A surface that mixes charged side chains with exposed hydrophobic ones sets a binder two jobs at once: cover the greasy patches, and give any charge it buries a partner to replace the lost water. This largely helical site on a DUF6514 family protein from Oscillospiraceae poses that problem to a nanobody. All the structures and binding changes here are computed predictions, not laboratory measurements.

The target sequence: MRKWLVGEARCRASQARYYLLEEGPEEDGPSYGVQIELEGEEAAVRDLSPSRERVEDLAEALVRGAVTPVSLRDIVDDWLLG

The starting nanobody: QVQLQESGGGLVQPGGSLRLSCAASGFTSRDLFMYWVRQAPEKGLEWVSTILWRSGKTYYKESVKGRFTVSRDNAKNTLYLQMNSLKPEDAAQYYCATGGGPPDDPEPKYRGQGTQVTVSS

Modelled complex:
Amino acid sequence: MRKWLVGEARCRASQARYYLLEEGPEEDGPSYGVQIELEGEEAAVRDLSPSRERVEDLAEALVRGAVTPVSLRDIVDDWLLG
Amino acid sequence: QVQLQESGGGLVQPGGSLRLSCAASGFTSRDLFMYWVRQAPEKGLEWVSTILWRSGKTYYKESVKGRFTVSRDNAKNTLYLQMNSLKPEDAAQYYCATGGGPPDDPEPKYRGQGTQVTVSS
Repeated sequence: MRKWLVGEARCRASQARYYLLEEGPEEDGPSYGVQIELEGEEAAVRDLSPSRERVEDLAEALVRGAVTPVSLRDIVDDWLLG
Repeated sequence: QVQLQESGGGLVQPGGSLRLSCAASGFTSRDLFMYWVRQAPEKGLEWVSTILWRSGKTYYKESVKGRFTVSRDNAKNTLYLQMNSLKPEDAAQYYCATGGGPPDDPEPKYRGQGTQVTVSS
């Protein structure tokens, strides 16, 4: 699994870090997810889509919204509806 | 740049109702949620309610559940807060907001100028 920093945002009195996750080659190519790290907390949602661009757009939206680890699942579930 | 403008505040008696509106510009399909916070004199910001923009799923502070309803109109890019059964404790400057914030940090990245809600006996 590979991990790239997409961005950072100020959250509370600290800084959240937002990552794109790539999981290794599957039969139909790699799969992508997102991860948030904040103050020793972390949350990740893996295997969201084979489209790097689509998941990277989500990660950028997470940065823009300064989304926290506790909120990640609800935000992703909402995003999957579109 | 996101710009937010609240309206609909006013003076109401306990038990009364008000409907707040928030017109948003610069808020796009890449934005994930909007929410309401409020601030009473000499107090910090307090989260009130959040709506997830795509699904319309809603979340409320426990003390306002059943009395307040948050909603949005995607076509008008507008957030609403229907406030019923108002109590003196609800009196505050109300702000609509996006970025940062709830449920665990009420500090908004973007907010408007606010609209005042006064509840008097």

Numbering runs sequentially along each chain, not by an antibody scheme. The nanobody starts with all three binding loops engaged. In CDR1, L32 and F33 rest against target I75. CDR2 meets the target's acidic D74 and D78, and CDR3 reaches target R12.

## Variant 1: F33L/S55R/G56Q

With F33L/S55R/G56Q, predicted binding goes down sharply. Beforehand, binder F33 covers target G65 and I75, while binder S55 hydrogen-bonds to target D78, which binder G56 only grazes. The variant has no reliable modelled pose, so we can neither read its contacts nor single out a swap.

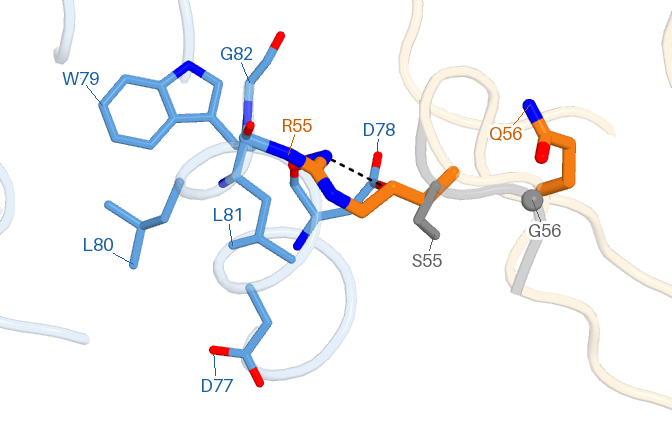
S55R and G56Q near target D78, W79 and L81, with old side chains in gray, new ones in orange and target residues in blue. Dashes in these pictures mark polar contacts in a single prediction; only those that persist from model to model count as bonds in the text.

## Variant 2: R30L/Y59N/D104W

Against the starting design, R30L/Y59N/D104W loses heavily on predicted affinity. Binder R30 has little contact to give up, but Y59 hydrogen-bonds to target D74 and binder D104 forms a salt bridge with target R12. Shortening the tyrosine and removing the aspartate's charge could undo both links, though the new complex is too uncertain to tell.

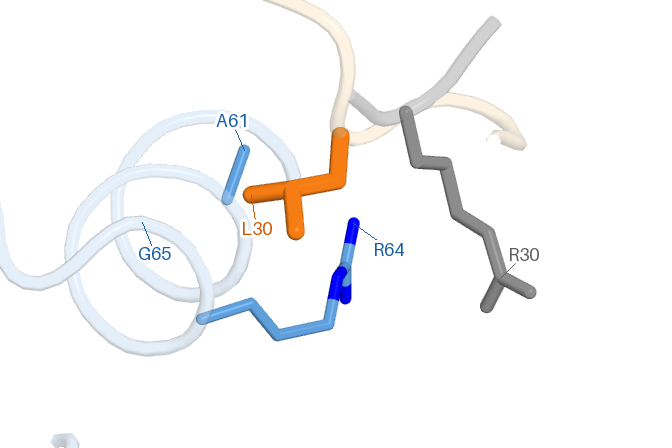
R30L beside target A61, R64 and G65.

## Variant 3: D31Y/S55E/D104Q

Grafting D31Y/S55E/D104Q onto the starting design greatly loosens its modelled grip. The two replaced aspartates supply salt bridges to target R64 and R12, and S55E puts an acid where serine hydrogen-bonds to target D78. Lost attraction and added repulsion are plausible causes, but no dependable pose emerges.

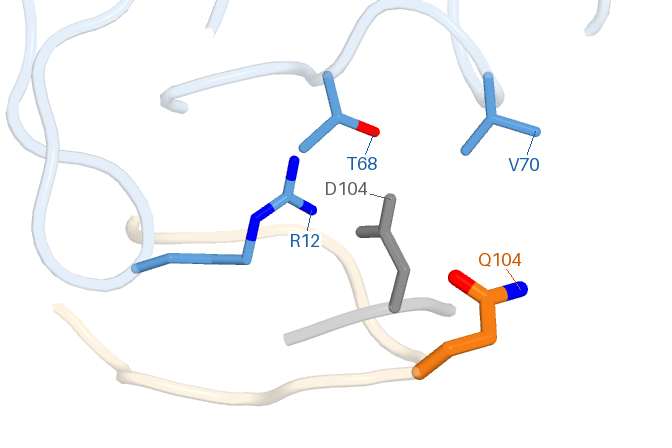
D104Q, laid onto the earlier design's pose, with target R12, T68 and V70.

## Variant 4: E107F

The likely effect of E107F is that binding gets neither stronger nor weaker. This CDR3 glutamate has no stable contact, and phenylalanine only brushes target R12. The salt bridge to that arginine passes from binder D104 to D105, apparently an even trade. The starting design stays.

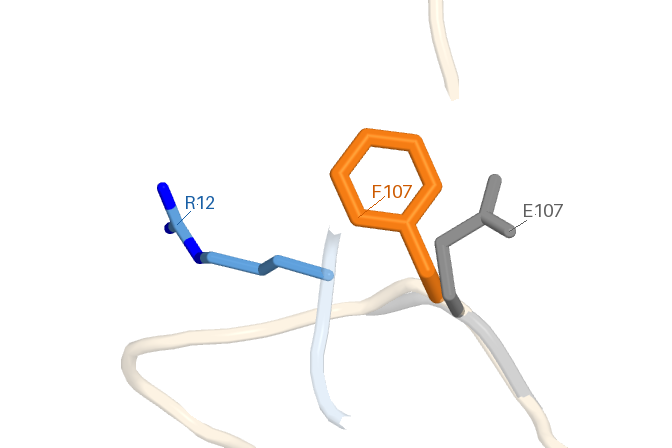
E107F next to target R12.

## Variant 5: P103F

What P103F does to predicted binding is improve it. Proline at this CDR3 position leans on target V70. Phenylalanine instead lies against target S71 and D74, with a backbone hydrogen bond to the serine.

Elsewhere, binder G101 gains backbone bonds to target A66 and T68, and binder F33 reaches target V67. Binder K57 loses its salt bridge to target D74, and binder D105 its contacts with target R12. The broad ring, or release from proline's rigid backbone, may let the loop settle better. P103F is carried forward.

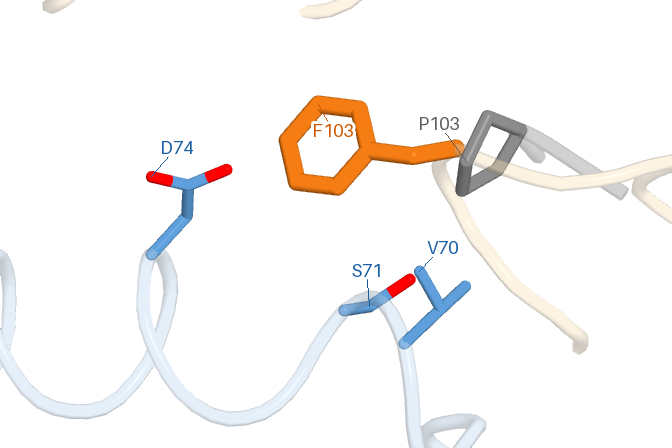
P103F with target V70, S71 and D74.

## Variant 6: L32F/L52N/D104N

The prediction for L32F/L52N/D104N is a large impairment. Binder L32 normally nestles among target A61, L62 and I75, binder L52 lies across target D74 and D78, and binder D104 pairs with target R12. Size, polarity and charge change together, and without a credible pose the cause stays open.

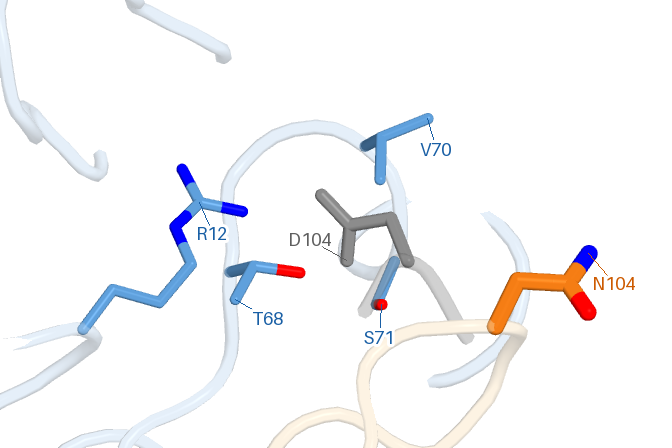
D104N, superimposed on the earlier design's pose, with target R12, T68, V70 and S71.

## Variant 7: L52T

With L52T, computed binding drops steeply. Leucine in CDR2 spans target D74 and D78, whereas threonine touches only the latter, adding a hydrogen bond to it. Binder F33 also loses target G65, and binder G101 loses its backbone pairing with target A66 and T68. The new bond seems a poor substitute for leucine's reach.

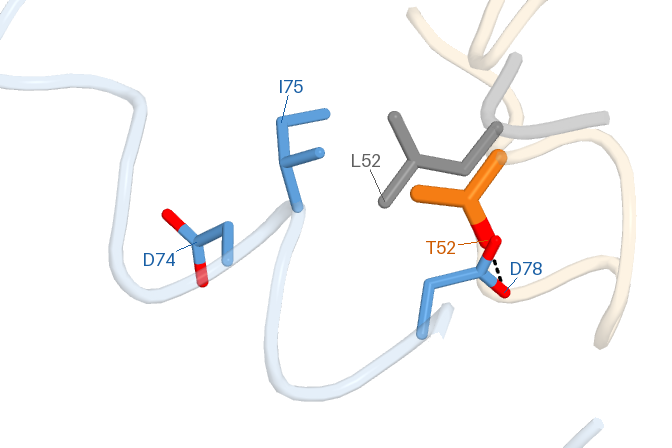
L52T beside target D74, I75 and D78.

## Variant 8: G101T

Against the best design so far, G101T loses badly on predicted affinity. This CDR3 glycine uses its backbone to hydrogen-bond with target A66, T68 and S71, while threonine merely skims target R12 and T68. Binder F103 also slips off target D74. A branched side chain probably prevents the close approach or backbone shape that glycine allows.

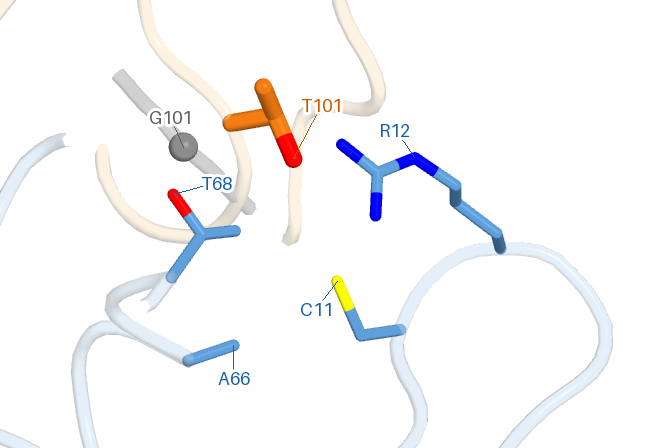
G101T with target C11, R12, A66 and T68.

## Variant 9: L52V

Putting L52V into the best design so far is expected to loosen its grip severely. Valine stays hydrophobic, yet the variant cannot be placed on the target with confidence. Like threonine, valine is shorter than leucine and branches nearer the backbone, suggesting that shape matters for lying across target D74 and D78.

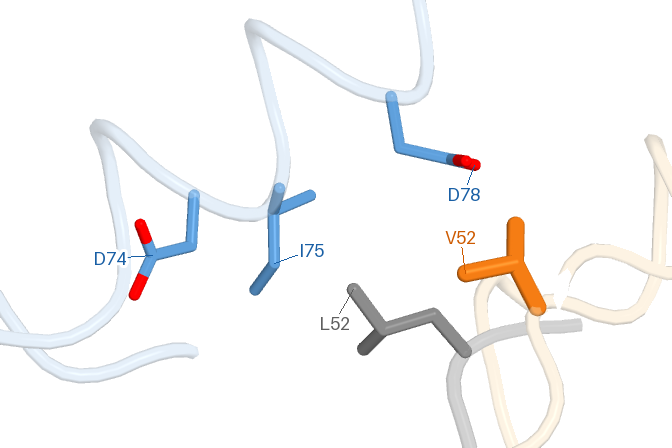
L52V near target D74, I75 and D78.

## Variant 10: F33L

The predicted effect of F33L alone is weaker binding. The CDR1 phenylalanine covers target G65, V67 and I75, while leucine scarcely reaches the last of these. Binder G101 also loses its bonds to target A66 and T68. This hydrophobic patch appears to suit a broad, flat ring.

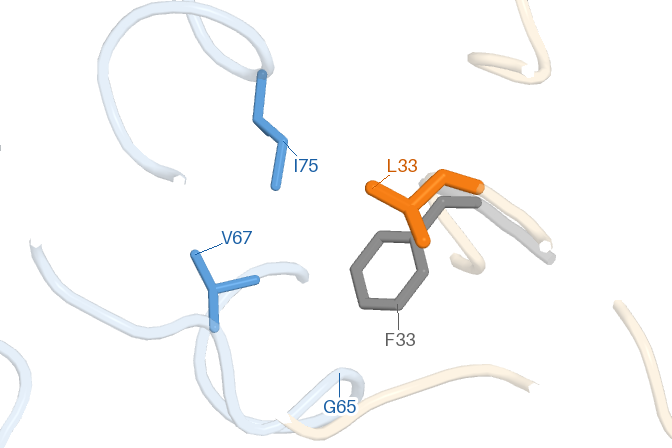
F33L with target G65, V67 and I75.

## Variant 11: G101N

Relative to the best design so far, G101N reduces modelled binding. Asparagine hydrogen-bonds to target S71 but gives up glycine's backbone bonds to target A66 and T68. Binder E107 takes over the salt bridge to target R12 from binder D104. Even a side chain that finds a partner seems to disturb this loop.

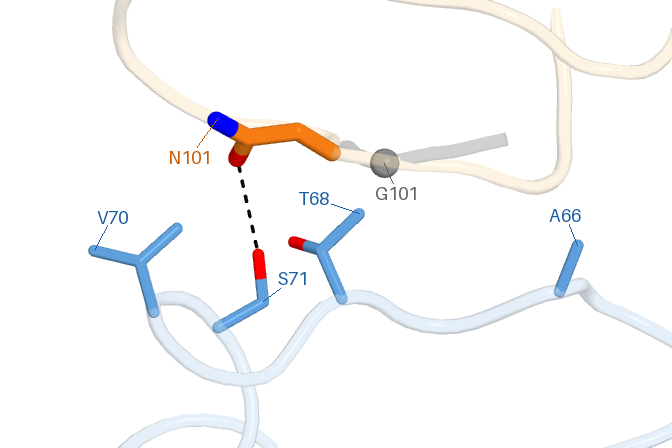
G101N beside target A66, T68, V70 and S71.

## Variant 12: G101M

For G101M, the forecast is a major impairment. Methionine rests on target T68, but glycine's hydrogen bonds vanish, as does the contact between binder F103 and target D74. Branched, polar and flexible hydrophobic replacements have all fared worse, which points to a position best left without a side chain.

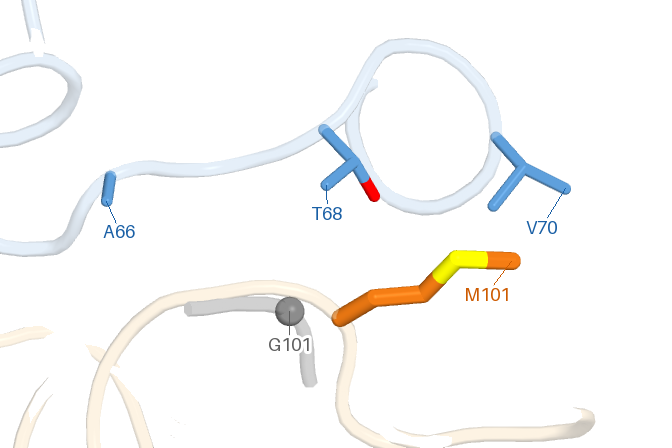
G101M near target A66, T68 and V70.

## Variant 13: R54V/E107F/Y110W

With R54V/E107F/Y110W, predicted binding goes up. In CDR2, valine keeps the backbone bond to target D78 and trades arginine's contacts with target W79 for packing against target D78 and L81. In CDR3, F107 replaces a hydrogen bond to the backbone of target R12 with packing against target C11, R12 and T68. Binder W110 lies on target R64, where tyrosine had no lasting contact.

Added nonpolar contact is a reasonable explanation, since even arginine offers a carbon chain and a flat face to a ring. No single swap can take the credit, and E107F alone made little difference in the starting design. Binder G101 loses its bonds to target A66 and T68 here too, so those bonds may not be the whole reason glycine is preferred. All three swaps are kept.

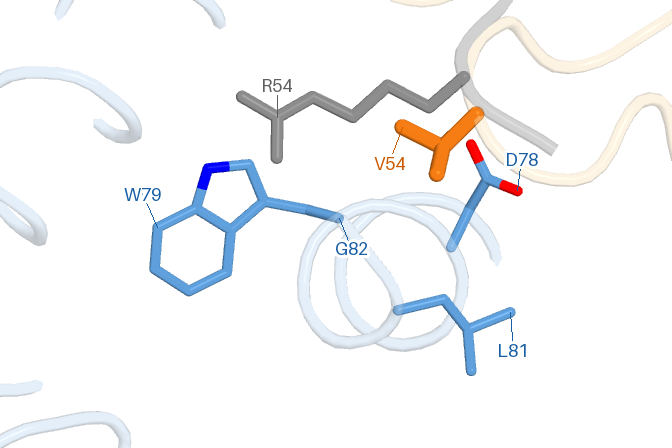
R54V with target D78, W79, L81 and G82.

## Variant 14: F33G/V54R/F107E

Against the best design so far, F33G/V54R/F107E loses by a wide margin on computed affinity. It reverses two of the swaps just adopted and deletes the ring covering target V67 and I75. Lost packing would fit the F33L result, but there is no trustworthy pose to confirm it.

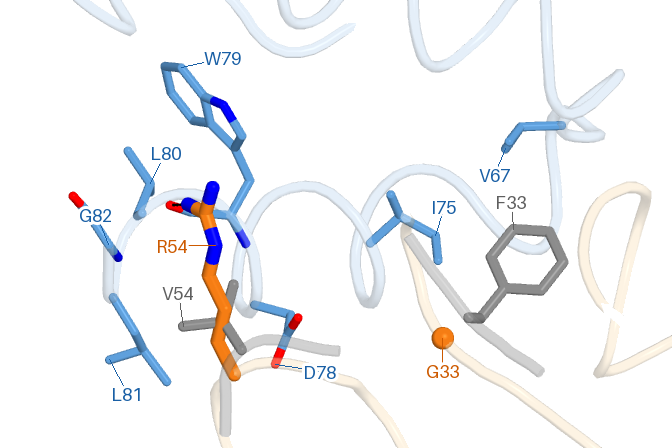
V54R and F33G with target residues including V67, I75, D78 and L81.

## Variant 15: K109A

Grafting K109A onto the best design so far greatly loosens its predicted grip. The CDR3 lysine hydrogen-bonds to the backbone of target R64, while alanine only grazes target A66. Binder D31 also stops packing against target R64. That arginine sits near a helix end, where free backbone carbonyls may welcome a long, positively charged donor.

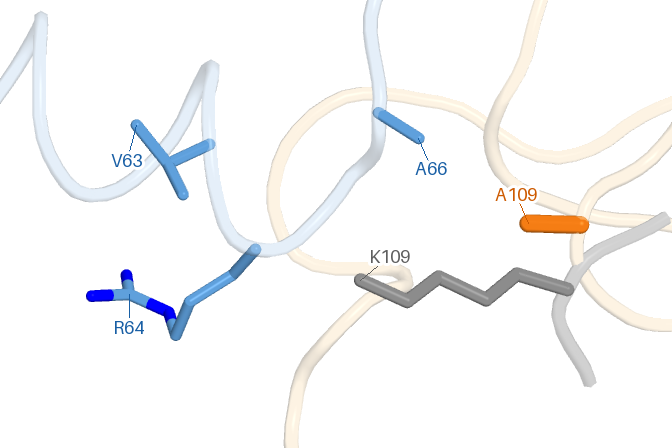
K109A beside target V63, R64 and A66.

## Variant 16: W53R

The expected effect of W53R is stronger binding. The CDR2 tryptophan hardly meets target D78, while arginine bonds to it through its backbone. Over in CDR1, R30 gains salt bridges to target D57 and E60, although binder L32 loses touch with target L62. Extra positive charge may suit this acidic surface, but the contacts show no direct role for the new side chain. W53R is carried forward.

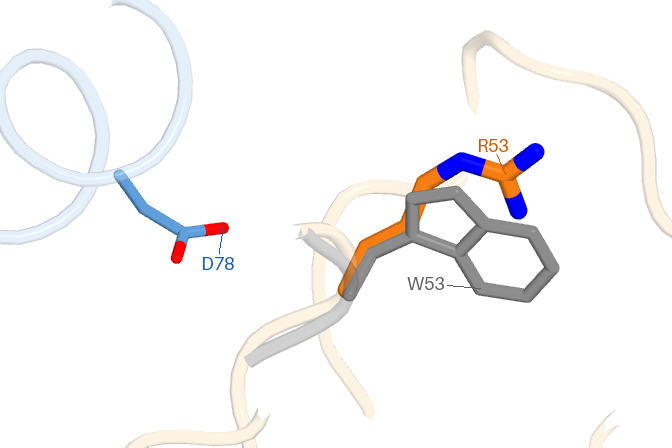
W53R next to target D78.

## Variant 17: Y59H

What Y59H does to predicted binding is reduce it. The CDR2 tyrosine both hydrogen-bonds to target D74 and rests against it, whereas histidine holds no steady contact. The shorter side chain probably cannot span the gap, and tyrosine stays.

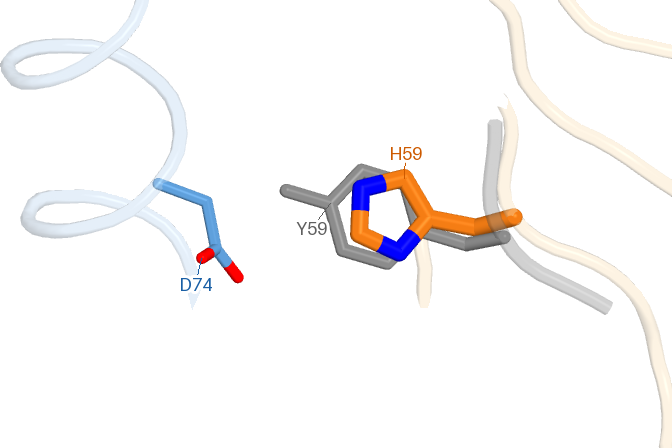
Y59H next to target D74.

## What this target wants

The best design overall carries W53R/R54V/P103F/E107F/Y110W. It is predicted to bind far better than the start, with a confidently modelled interface.

Its sequence: QVQLQESGGGLVQPGGSLRLSCAASGFTSRDLFMYWVRQAPEKGLEWVSTILRVSGKTYYKESVKGRFTVSRDNAKNTLYLQMNSLKPEDAAQYYCATGGGPFDDPFPKWRGQGTQVTVSS

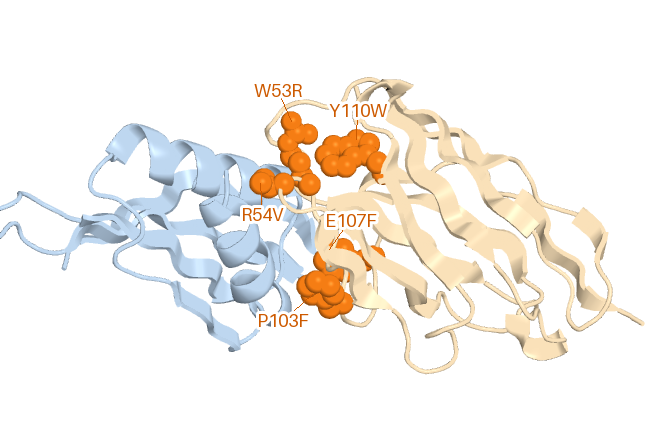
The whole final complex, with the target in pale blue, the binder in pale orange and side chains that differ from the start as orange spheres.

The predictions favor hydrophobic cover for target A61, V67 and I75, supplied by binder L32 and an aromatic ring at 33. Along target D74 and D78, they favor leucine's reach at binder 52, tyrosine at 59 and backbone hydrogen bonds from 53 to 55, with arginine preferred to tryptophan at 53. Phenylalanine at binder 103 helps on its own, while V54, F107 and W110 add packing and are supported as a group.

Charged residues complete the modelled interface. Binder R30 pairs with target D57 and E60, binder D31 with target R64, and binder D105 with target R12, though none is tested alone. Binder K109, which reaches the target backbone, has direct support from a single swap.

The predictions argue against adding a side chain at binder 101, putting short branched residues at 52, or shrinking 33, 59 or 109. Even beside the target's charges, they can favor a side chain of the right shape over one that merely offers another hydrogen bond.